How does a binder grip a surface where greasy and polar side chains sit side by side? This site on methylated-DNA--[protein]-cysteine S-methyltransferase, a DNA repair protein from Gammaproteobacteria, is largely helical and mixes aromatic rings, alanines and leucines with glutamines and acids. Burying hydrocarbon is generally favorable, but burying a polar group costs it the water around it.

The target sequence: MDDEFAQQLYAWLAQVPAGHVVTYGQLAALIGRPQGARWVGHRLSRLPPGSGLPWHRVVNASGRSSLPLDKGGSNRQLRLLQREGVVATAGRVSLKRYRWQP

The starting binder, a nanobody: EVQLVESGGGLVQPGGSLTLSCAASGSTSRILMMAWYRQAPGKKRELVAGIFSRGVTFYMDSVKGRFTISRDNAKNSVYLQMNSLRAEDTAVYYCTALARIPGRLRLIIYWGQGTLVTVSS

Computed backbone of the complex, before any changes:
């Protein structure tokens, strides 16, 4: 059910290495739910604080943060990525350069 | 096929400790992660902690700092060290393994039979 999809989502997310990113759609496809990008986004927004999972390595299909700007979430995500060597230009991360190919 | 055998459950006082073990056998080379779930009476089964083949771990917030997951690759075994146990940790604990099916994107979850942990004064 949804818990099995969530376990698979967490397993794939935990394997995304530093210096790389994935998209919500890519994770959805990896867990066998290729139309489930919104579900992935919703599930990741509900991760317990301090889970240790690299949620910051997930971007949308345009290479941008989908976190709310008014709460500083997008800036925090991009700073975490920058610390790992993933550089955003005008808020966009190059999927050509940084997308994880498992 | 992956088979999982849990052990180490039992009765313990609040504040006490237990170590749960899970031995994996069969087609273990395709396992990406092993994890512990628990199910308390009248509650949904919940993911507690996990460890990936590359050694990364994660924990549910309520157990972080008290539980430690580890593995012994030589024995294909995963352990859950549970310290500072509380009554709310009482549950049946299940070992799981997430593995690839050759030629498919989707992962399969294998489940053990469960081991009971009771925290009671």
């Amino acid at each position: 059910m949804d818990d099995e999809f969530a376990q698979q989502l967490y397993a794939w997310l935990a394997q995304v290495p530093a210096g790389h990113v994935v998209t919500y759609g890519q994770l959805a496809a990896l867990i066998g739910r290729p139309q489930g990008a919104r579900w992935v986004g919703h599930r990741l927004s509900r991760l317990p604080p301090g889970s240790g999972l690299p949620w910051h390595r997930v971007v949308n299909a345009s290479g941008r943060s989908s976190l709310p700007l008014d709460k500083g979430g997008s800036n925090r995500q991009l700073r975490l990525l920058q610390r790992e060597g993933v550089v955003a230009t005008a808020g966009r991360v190059s999927l050509k350069r940084y997308r994880w190919q498992p | 096929e992956v088979q999982l055998v849990e052990s180490g459950g039992g009765l313990v006082q609040p504040g006490g400790s237990l170590t749960l073990s899970c031995a994996a056998s069969g087609s273990t080379s395709r396992i990406l992660m092993m994890a512990w779930y628990r199910q308390a009476p009248g509650k949904k089964r919940e993911l507690v902690a996990g460890i990936f083949s590359r050694g990364v771990t994660f924990y549910m917030d309520s157990v972080k700092g008290r539980f430690t997951i580890s593995r012994d690759n030589a024995k294909n075994s995963v352990y859950l060290q549970m310290n500072s146990l509380r009554a709310e940790d009482t549950a049946v604990y299940y070992c799981t393994a997430l593995a690839r099916i050759p030629g498919r994107l989707r992962l399969i979850i294998y489940w053990g039979q469960g081991t009971l942990v009771t925290v009671s004064s």

Numbering runs sequentially along each chain and follows no antibody scheme. Every structure here, like every gain, loss or tie, is a computational estimate rather than a measurement. Mutations are always in the binder, whose variable loops are CDR1, CDR2 and CDR3. Each mutant is built on the running best and compared with it.

What happens with phenylalanine in place of Leu98, in CDR3? The starting design has no reliable placement on the target, so we cannot say what the leucine touches.

Prediction: The mutant underperforms in silico, and its placement is also uncertain. The ring may be too bulky, but there are no contacts to check that against.

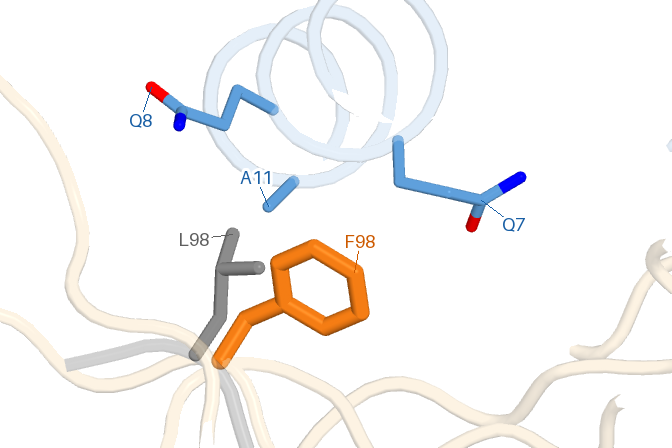
Phenylalanine in place of Leu98, with target Gln7, Gln8 and Ala11; close-ups show the old side chain gray, the new one orange and target residues blue. Only one of the repeated predictions is pictured each time, with dashes for its possible hydrogen bonds; only those that persist from model to model count as bonds in the text.

What about histidine in place of Ala35, a CDR1 residue whose partners are likewise unknown?

Prediction: The effect is negative, and no clear binding geometry emerges. A position holding only a methyl group may lack room for a polar ring.

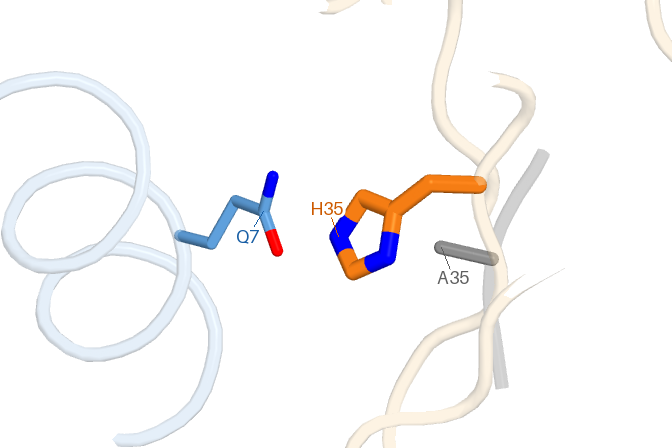
Histidine in place of Ala35, shown with target Gln7.

How does CDR3 take tyrosine in place of Leu105?

Prediction: This mutation is predicted to diminish binding. It trades a branched hydrocarbon for a ring bearing a hydroxyl, but neither version docks convincingly, so the cause stays open.

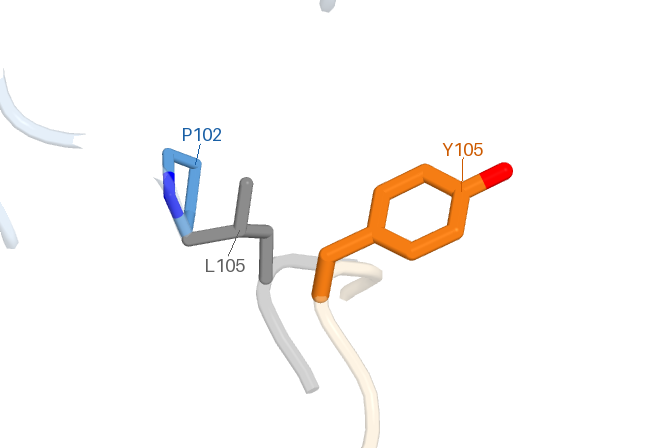
Tyrosine in place of Leu105, with target Pro102 and the old binder laid onto the new pose.

What if CDR3 carries both glutamine in place of Leu105 and isoleucine in place of Leu107?

Prediction: The pair underperforms in silico, with no dependable contacts. One mutation adds polarity and the other moves a branch toward the backbone, and we cannot separate their effects.

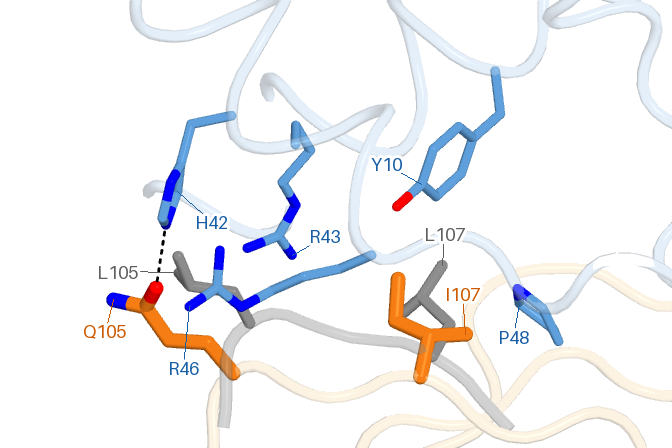
Glutamine in place of Leu105 and isoleucine in place of Leu107, with target Tyr10, His42, Arg43, Arg46 and Pro48, the old binder overlaid on the new pose.

And glutamine in place of Leu105 together with tyrosine in place of its neighbor Arg106?

Prediction: The effect is again negative and the placement unresolved. The loop loses a hydrophobic side chain and a positive charge. Every mutant so far lacking Leu105 falls behind, which suggests that the leucine is useful.

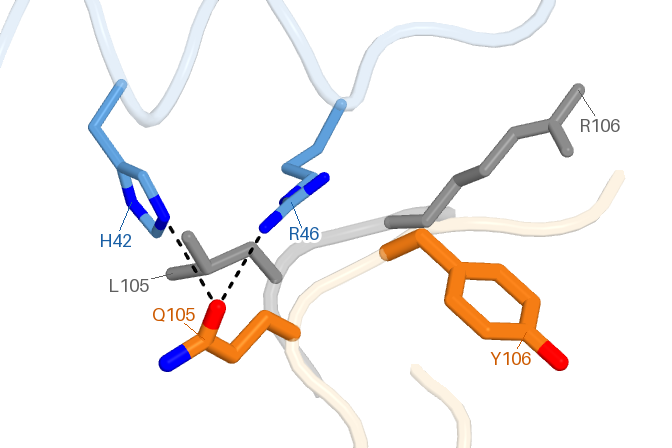
Glutamine in place of Leu105 and tyrosine in place of Arg106, with target His42 and Arg46, the old binder overlaid on the new pose.

What follows from arginine in place of Phe58, in CDR2, along with lysine in place of Arg106?

Prediction: Together they are predicted to diminish binding. Position 58 gains a charge while position 106 keeps one, but no trustworthy complex shows which matters.

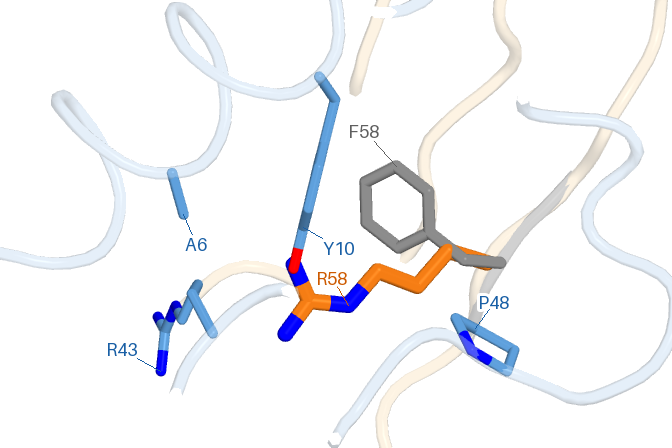
Arginine in place of Phe58, with target Ala6, Tyr10, Arg43 and Pro48, the old binder overlaid on the new pose.

What does glutamate do in place of Leu98?

Prediction: It underperforms in silico, still without a settled position on the target. If this side chain needs to be buried, stripping water from a carboxylate could be the cost.

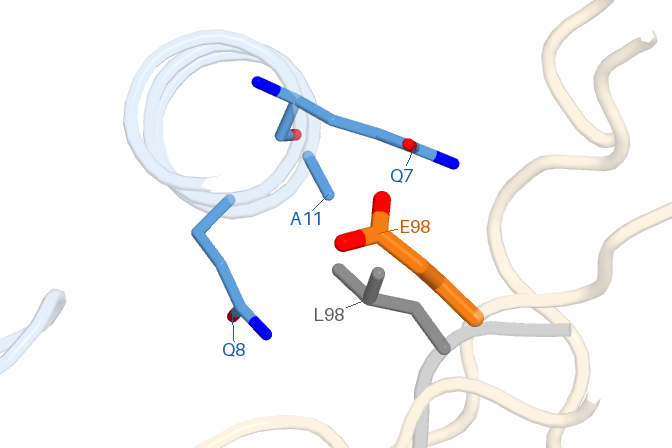
Glutamate in place of Leu98, with target Gln7, Gln8 and Ala11.

How does methionine fare in place of Phe52, in CDR2?

Prediction: The effect is about neutral, and the docking remains uncertain. A flexible hydrophobic chain seems a passable substitute for the ring, but the mutation is not carried forward.

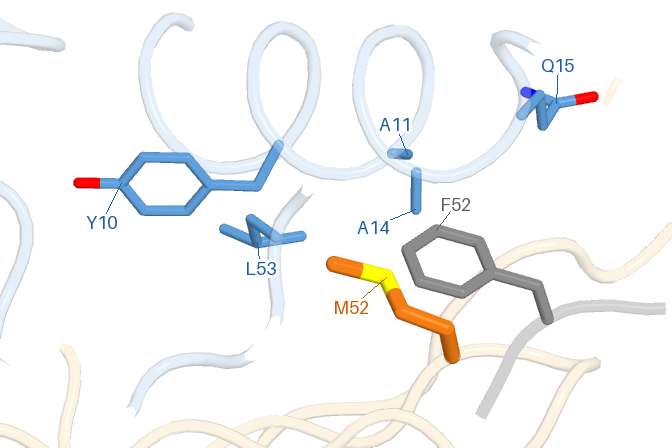
Methionine in place of Phe52, with target Tyr10, Ala11, Ala14, Gln15 and Leu53.

What of alanine in place of Val56, in CDR2, combined with tryptophan in place of Leu98?

Prediction: The mutant underperforms in silico, so the start remains the running best. One side chain shrinks and the other grows, and without a credible complex either could be responsible.

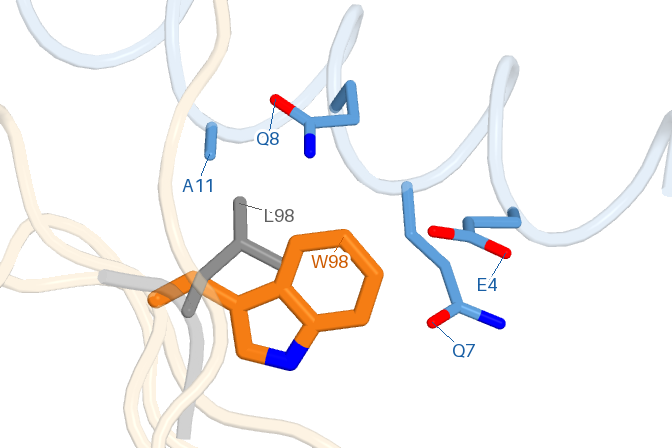
Tryptophan in place of Leu98, with target Glu4, Gln7, Gln8 and Ala11.

What happens with lysine in place of Arg106 alone? The arginine has no contacts we can assign.

Prediction: This mutation is predicted to boost binding greatly, and the mutant becomes the running best. The binder now has a defined placement, in which Lys106 only grazes target Trp12. So light a contact does not explain the gain; perhaps lysine lets CDR3 settle differently. We can also infer that Arg58 is the liability in the earlier pair containing this lysine.

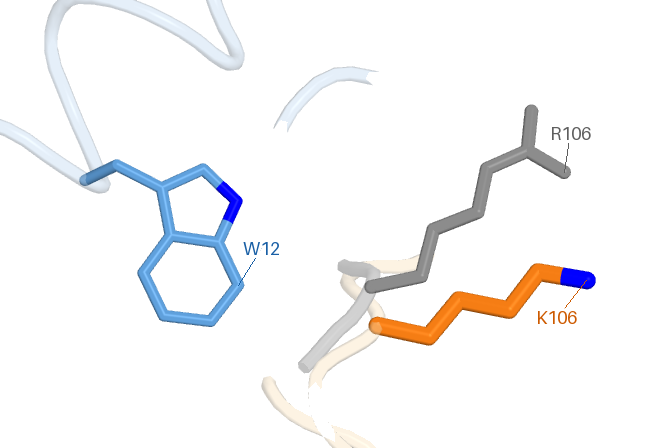
Lysine in place of Arg106, with target Trp12 and the old binder laid onto the new pose.

What about isoleucine in place of Phe52, whose ring lies against target Tyr10, Ala14 and Leu53?

Prediction: The modelled interface improves, and Ile52 is kept. Of those partners it retains only target Ala14, but binder Met33 now meets target Tyr10. A compact hydrophobic side chain may let its neighbors fit more closely.

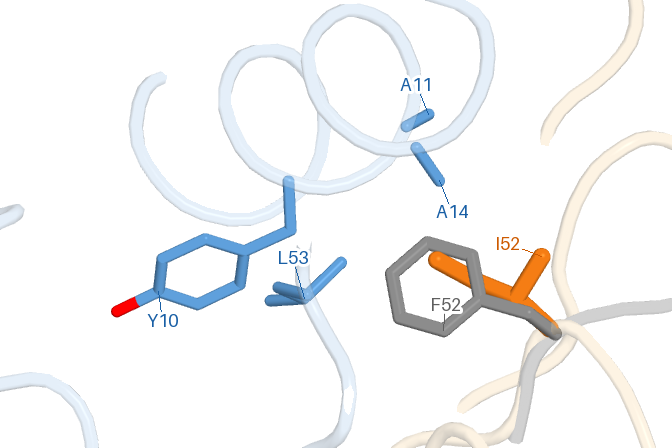
Isoleucine in place of Phe52, with target Tyr10, Ala11, Ala14 and Leu53.

How does isoleucine fare in place of Phe58, which rests on target Tyr10?

Prediction: The mutant outperforms the running best in silico and replaces it. Ile58 rests on the same tyrosine, so no new partner accounts for the gain. Its branched shape may simply suit that ring better.

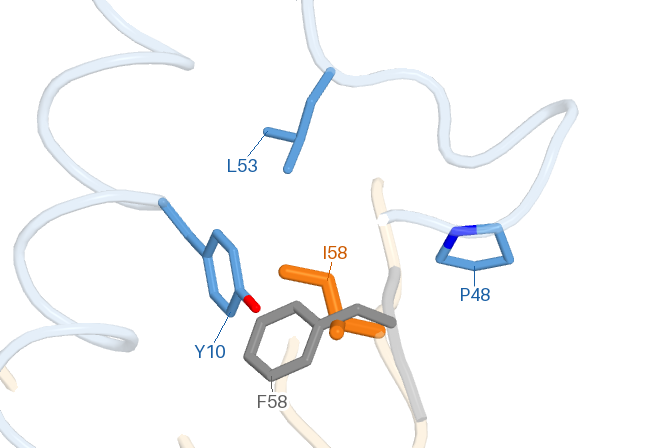
Isoleucine in place of Phe58, with target Tyr10, Pro48 and Leu53.

What should we expect from lysine in place of Ile109, a CDR3 residue lying against target Glu4?

Prediction: The effect is negative, and Ile109 stays. The lysine forms a salt bridge with target Glu4, while binder Leu47 reaches target Gln7 and binder Arg100 reaches target Trp12. However, binder Met33 leaves target Tyr10, and binder Tyr37 loses both its packing against target Asp3 and its hydrogen bond to that residue's backbone. The ion pair probably cannot repay those losses and the water it displaces.

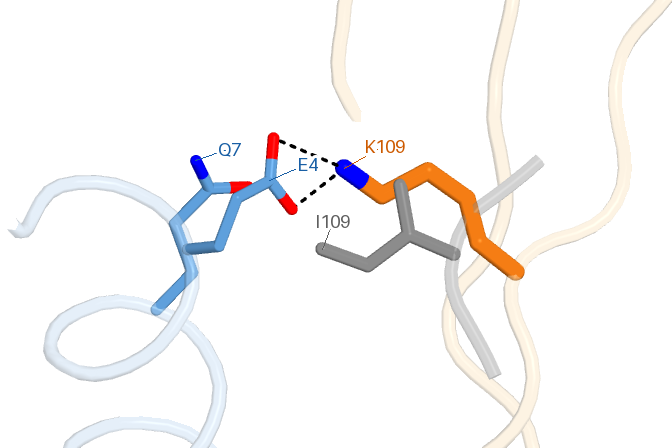
Lysine in place of Ile109, with target Glu4 and Gln7.

What comes of asparagine in place of Arg54 with valine in place of Leu98? The CDR2 arginine has no lasting target partner, while the leucine touches target Gln7 and Gln8.

Prediction: The effect is positive, and both mutations join the running best. Asn54 brushes target Ala14, and Val98 keeps target Gln7. Elsewhere, binder Ile52, Arg100 and Ile109 gain contact with target Leu53, Trp12 and Gln8, respectively. A smaller residue at 98 may let the helix approach, which fits the setbacks with phenylalanine, glutamate and tryptophan, though neither mutation can take sole credit.

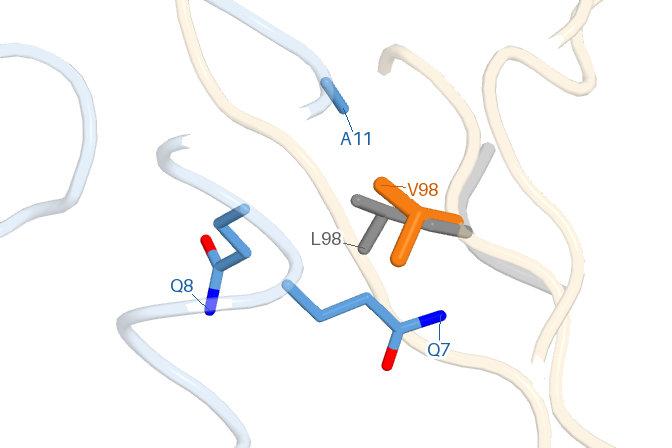
Valine in place of Leu98, with target Gln7, Gln8 and Ala11.

What about glutamine in place of Ile58 with valine in place of Thr96? The isoleucine sits against target Tyr10, and the threonine, at the base of CDR3, hydrogen-bonds to target Gln7.

Prediction: The modelled interface deteriorates sharply, and neither mutation is kept. Gln58 hardly reaches target Tyr10, binder Met33 loses that ring, and Val96, lacking a hydroxyl, makes no persistent target contact. Both the weakened hydrophobic cluster and the missing hydrogen bond plausibly contribute.

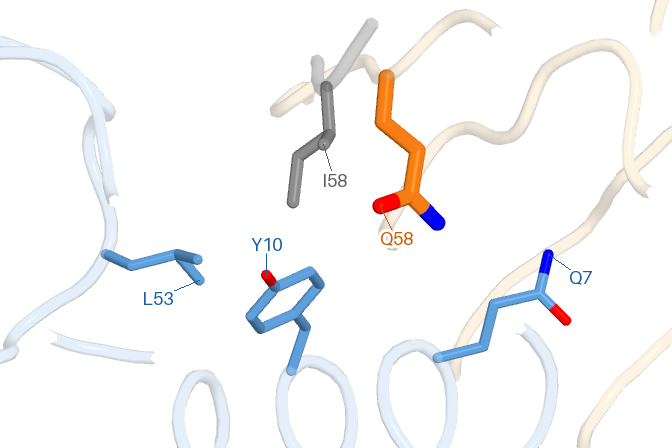
Glutamine in place of Ile58, with target Gln7, Tyr10 and Leu53.

How does the binder take leucine in place of Ile52 with aspartate in place of Ile108? Ile52 by now touches target Tyr10, Ala14 and Leu53, while Ile108, in CDR3, has no regular target partner.

Prediction: The pair is predicted to diminish binding and is dropped. Leu52 holds only target Leu53 and Asp108 finds no stable partner, although binder Arg100 gains a hydrogen bond to target Gln15. Moving the branch may spoil the fit at 52, or the new charge may disturb CDR3.

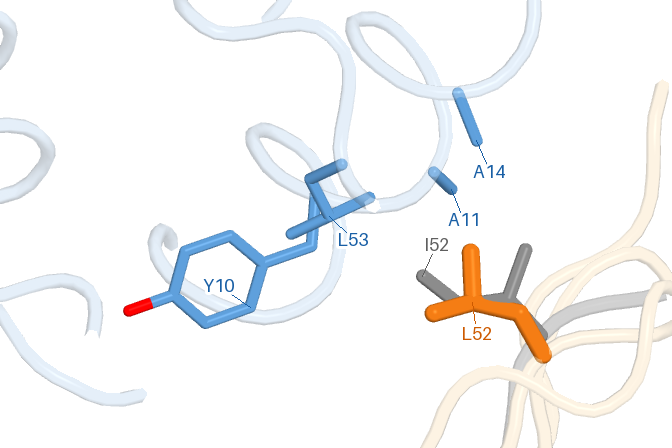
Leucine in place of Ile52, with target Tyr10, Ala11, Ala14 and Leu53.

What does asparagine do in place of Ile109, which now lies across target Glu4 and Gln8?

Prediction: The mutant underperforms in silico. Asn109 still touches target Glu4 and hydrogen-bonds to target Gln7 and Gln8. Further hydrogen bonds link binder Arg100, Trp111 and the Leu107 backbone to target Gln15, Glu4 and Gln8, respectively. Yet binder Tyr37 loses its packing against target Glu4, as does binder Leu47 against target Asp3. The new bonds may merely replace bonds to water, leaving the lost packing unpaid.

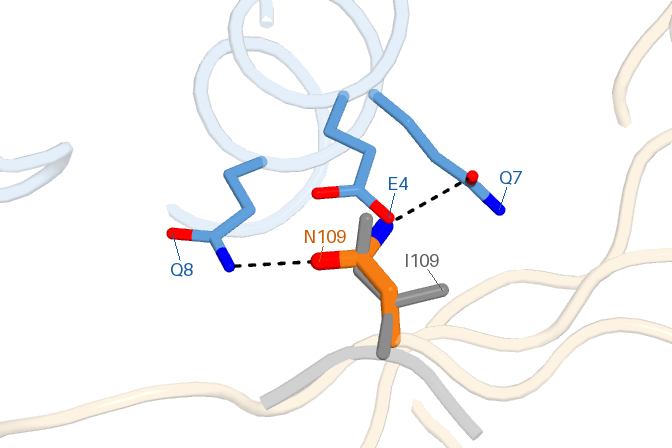
Asparagine in place of Ile109, with target Glu4, Gln7 and Gln8.

The overall best carries Ile52, Asn54, Ile58, Val98 and Lys106. It far outperforms the start in silico, and its interface is modelled with confidence.

Its sequence: EVQLVESGGGLVQPGGSLTLSCAASGSTSRILMMAWYRQAPGKKRELVAGIISNGVTIYMDSVKGRFTISRDNAKNSVYLQMNSLRAEDTAVYYCTAVARIPGRLKLIIYWGQGTLVTVSS

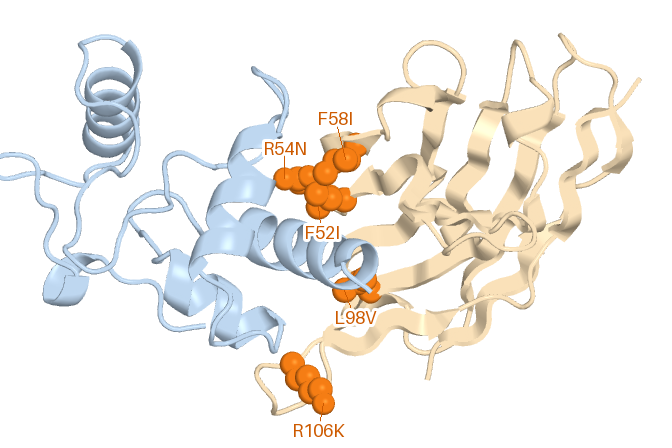
The whole final complex, with the target pale blue, the binder pale orange and side chains that differ from the start as orange spheres.

What, then, does this target want? The predictions favor a hydrophobic cover for target Tyr10, Ala14 and Leu53, supplied by binder Met33, Ile52, Val56 and Ile58, with isoleucine preferred to phenylalanine at 52 and 58. Around target Gln7, they favor hydrogen bonds from binder Thr96 and Tyr37 beside a small nonpolar residue at 98. The binder's framework residues Tyr37, Leu47 and Trp111 hold the acidic end of the helix, target Asp3 and Glu4.

Packing completes the modelled interface: binder Leu32 meets target Ala11 and Gln15, binder Leu105 meets target Leu30 and Pro102, and binder Arg100, Leu107 and Ile109 together cover target Glu4, Gln8 and Trp12. Lysine is strongly preferred to arginine at binder position 106, despite its slight contact.

The predictions argue against bulk or negative charge at binder position 98, histidine at 35 and replacing Leu105, and probably against polar residues at 58. At 109, they favor keeping hydrophobic packing even when a salt bridge or extra hydrogen bonds are on offer.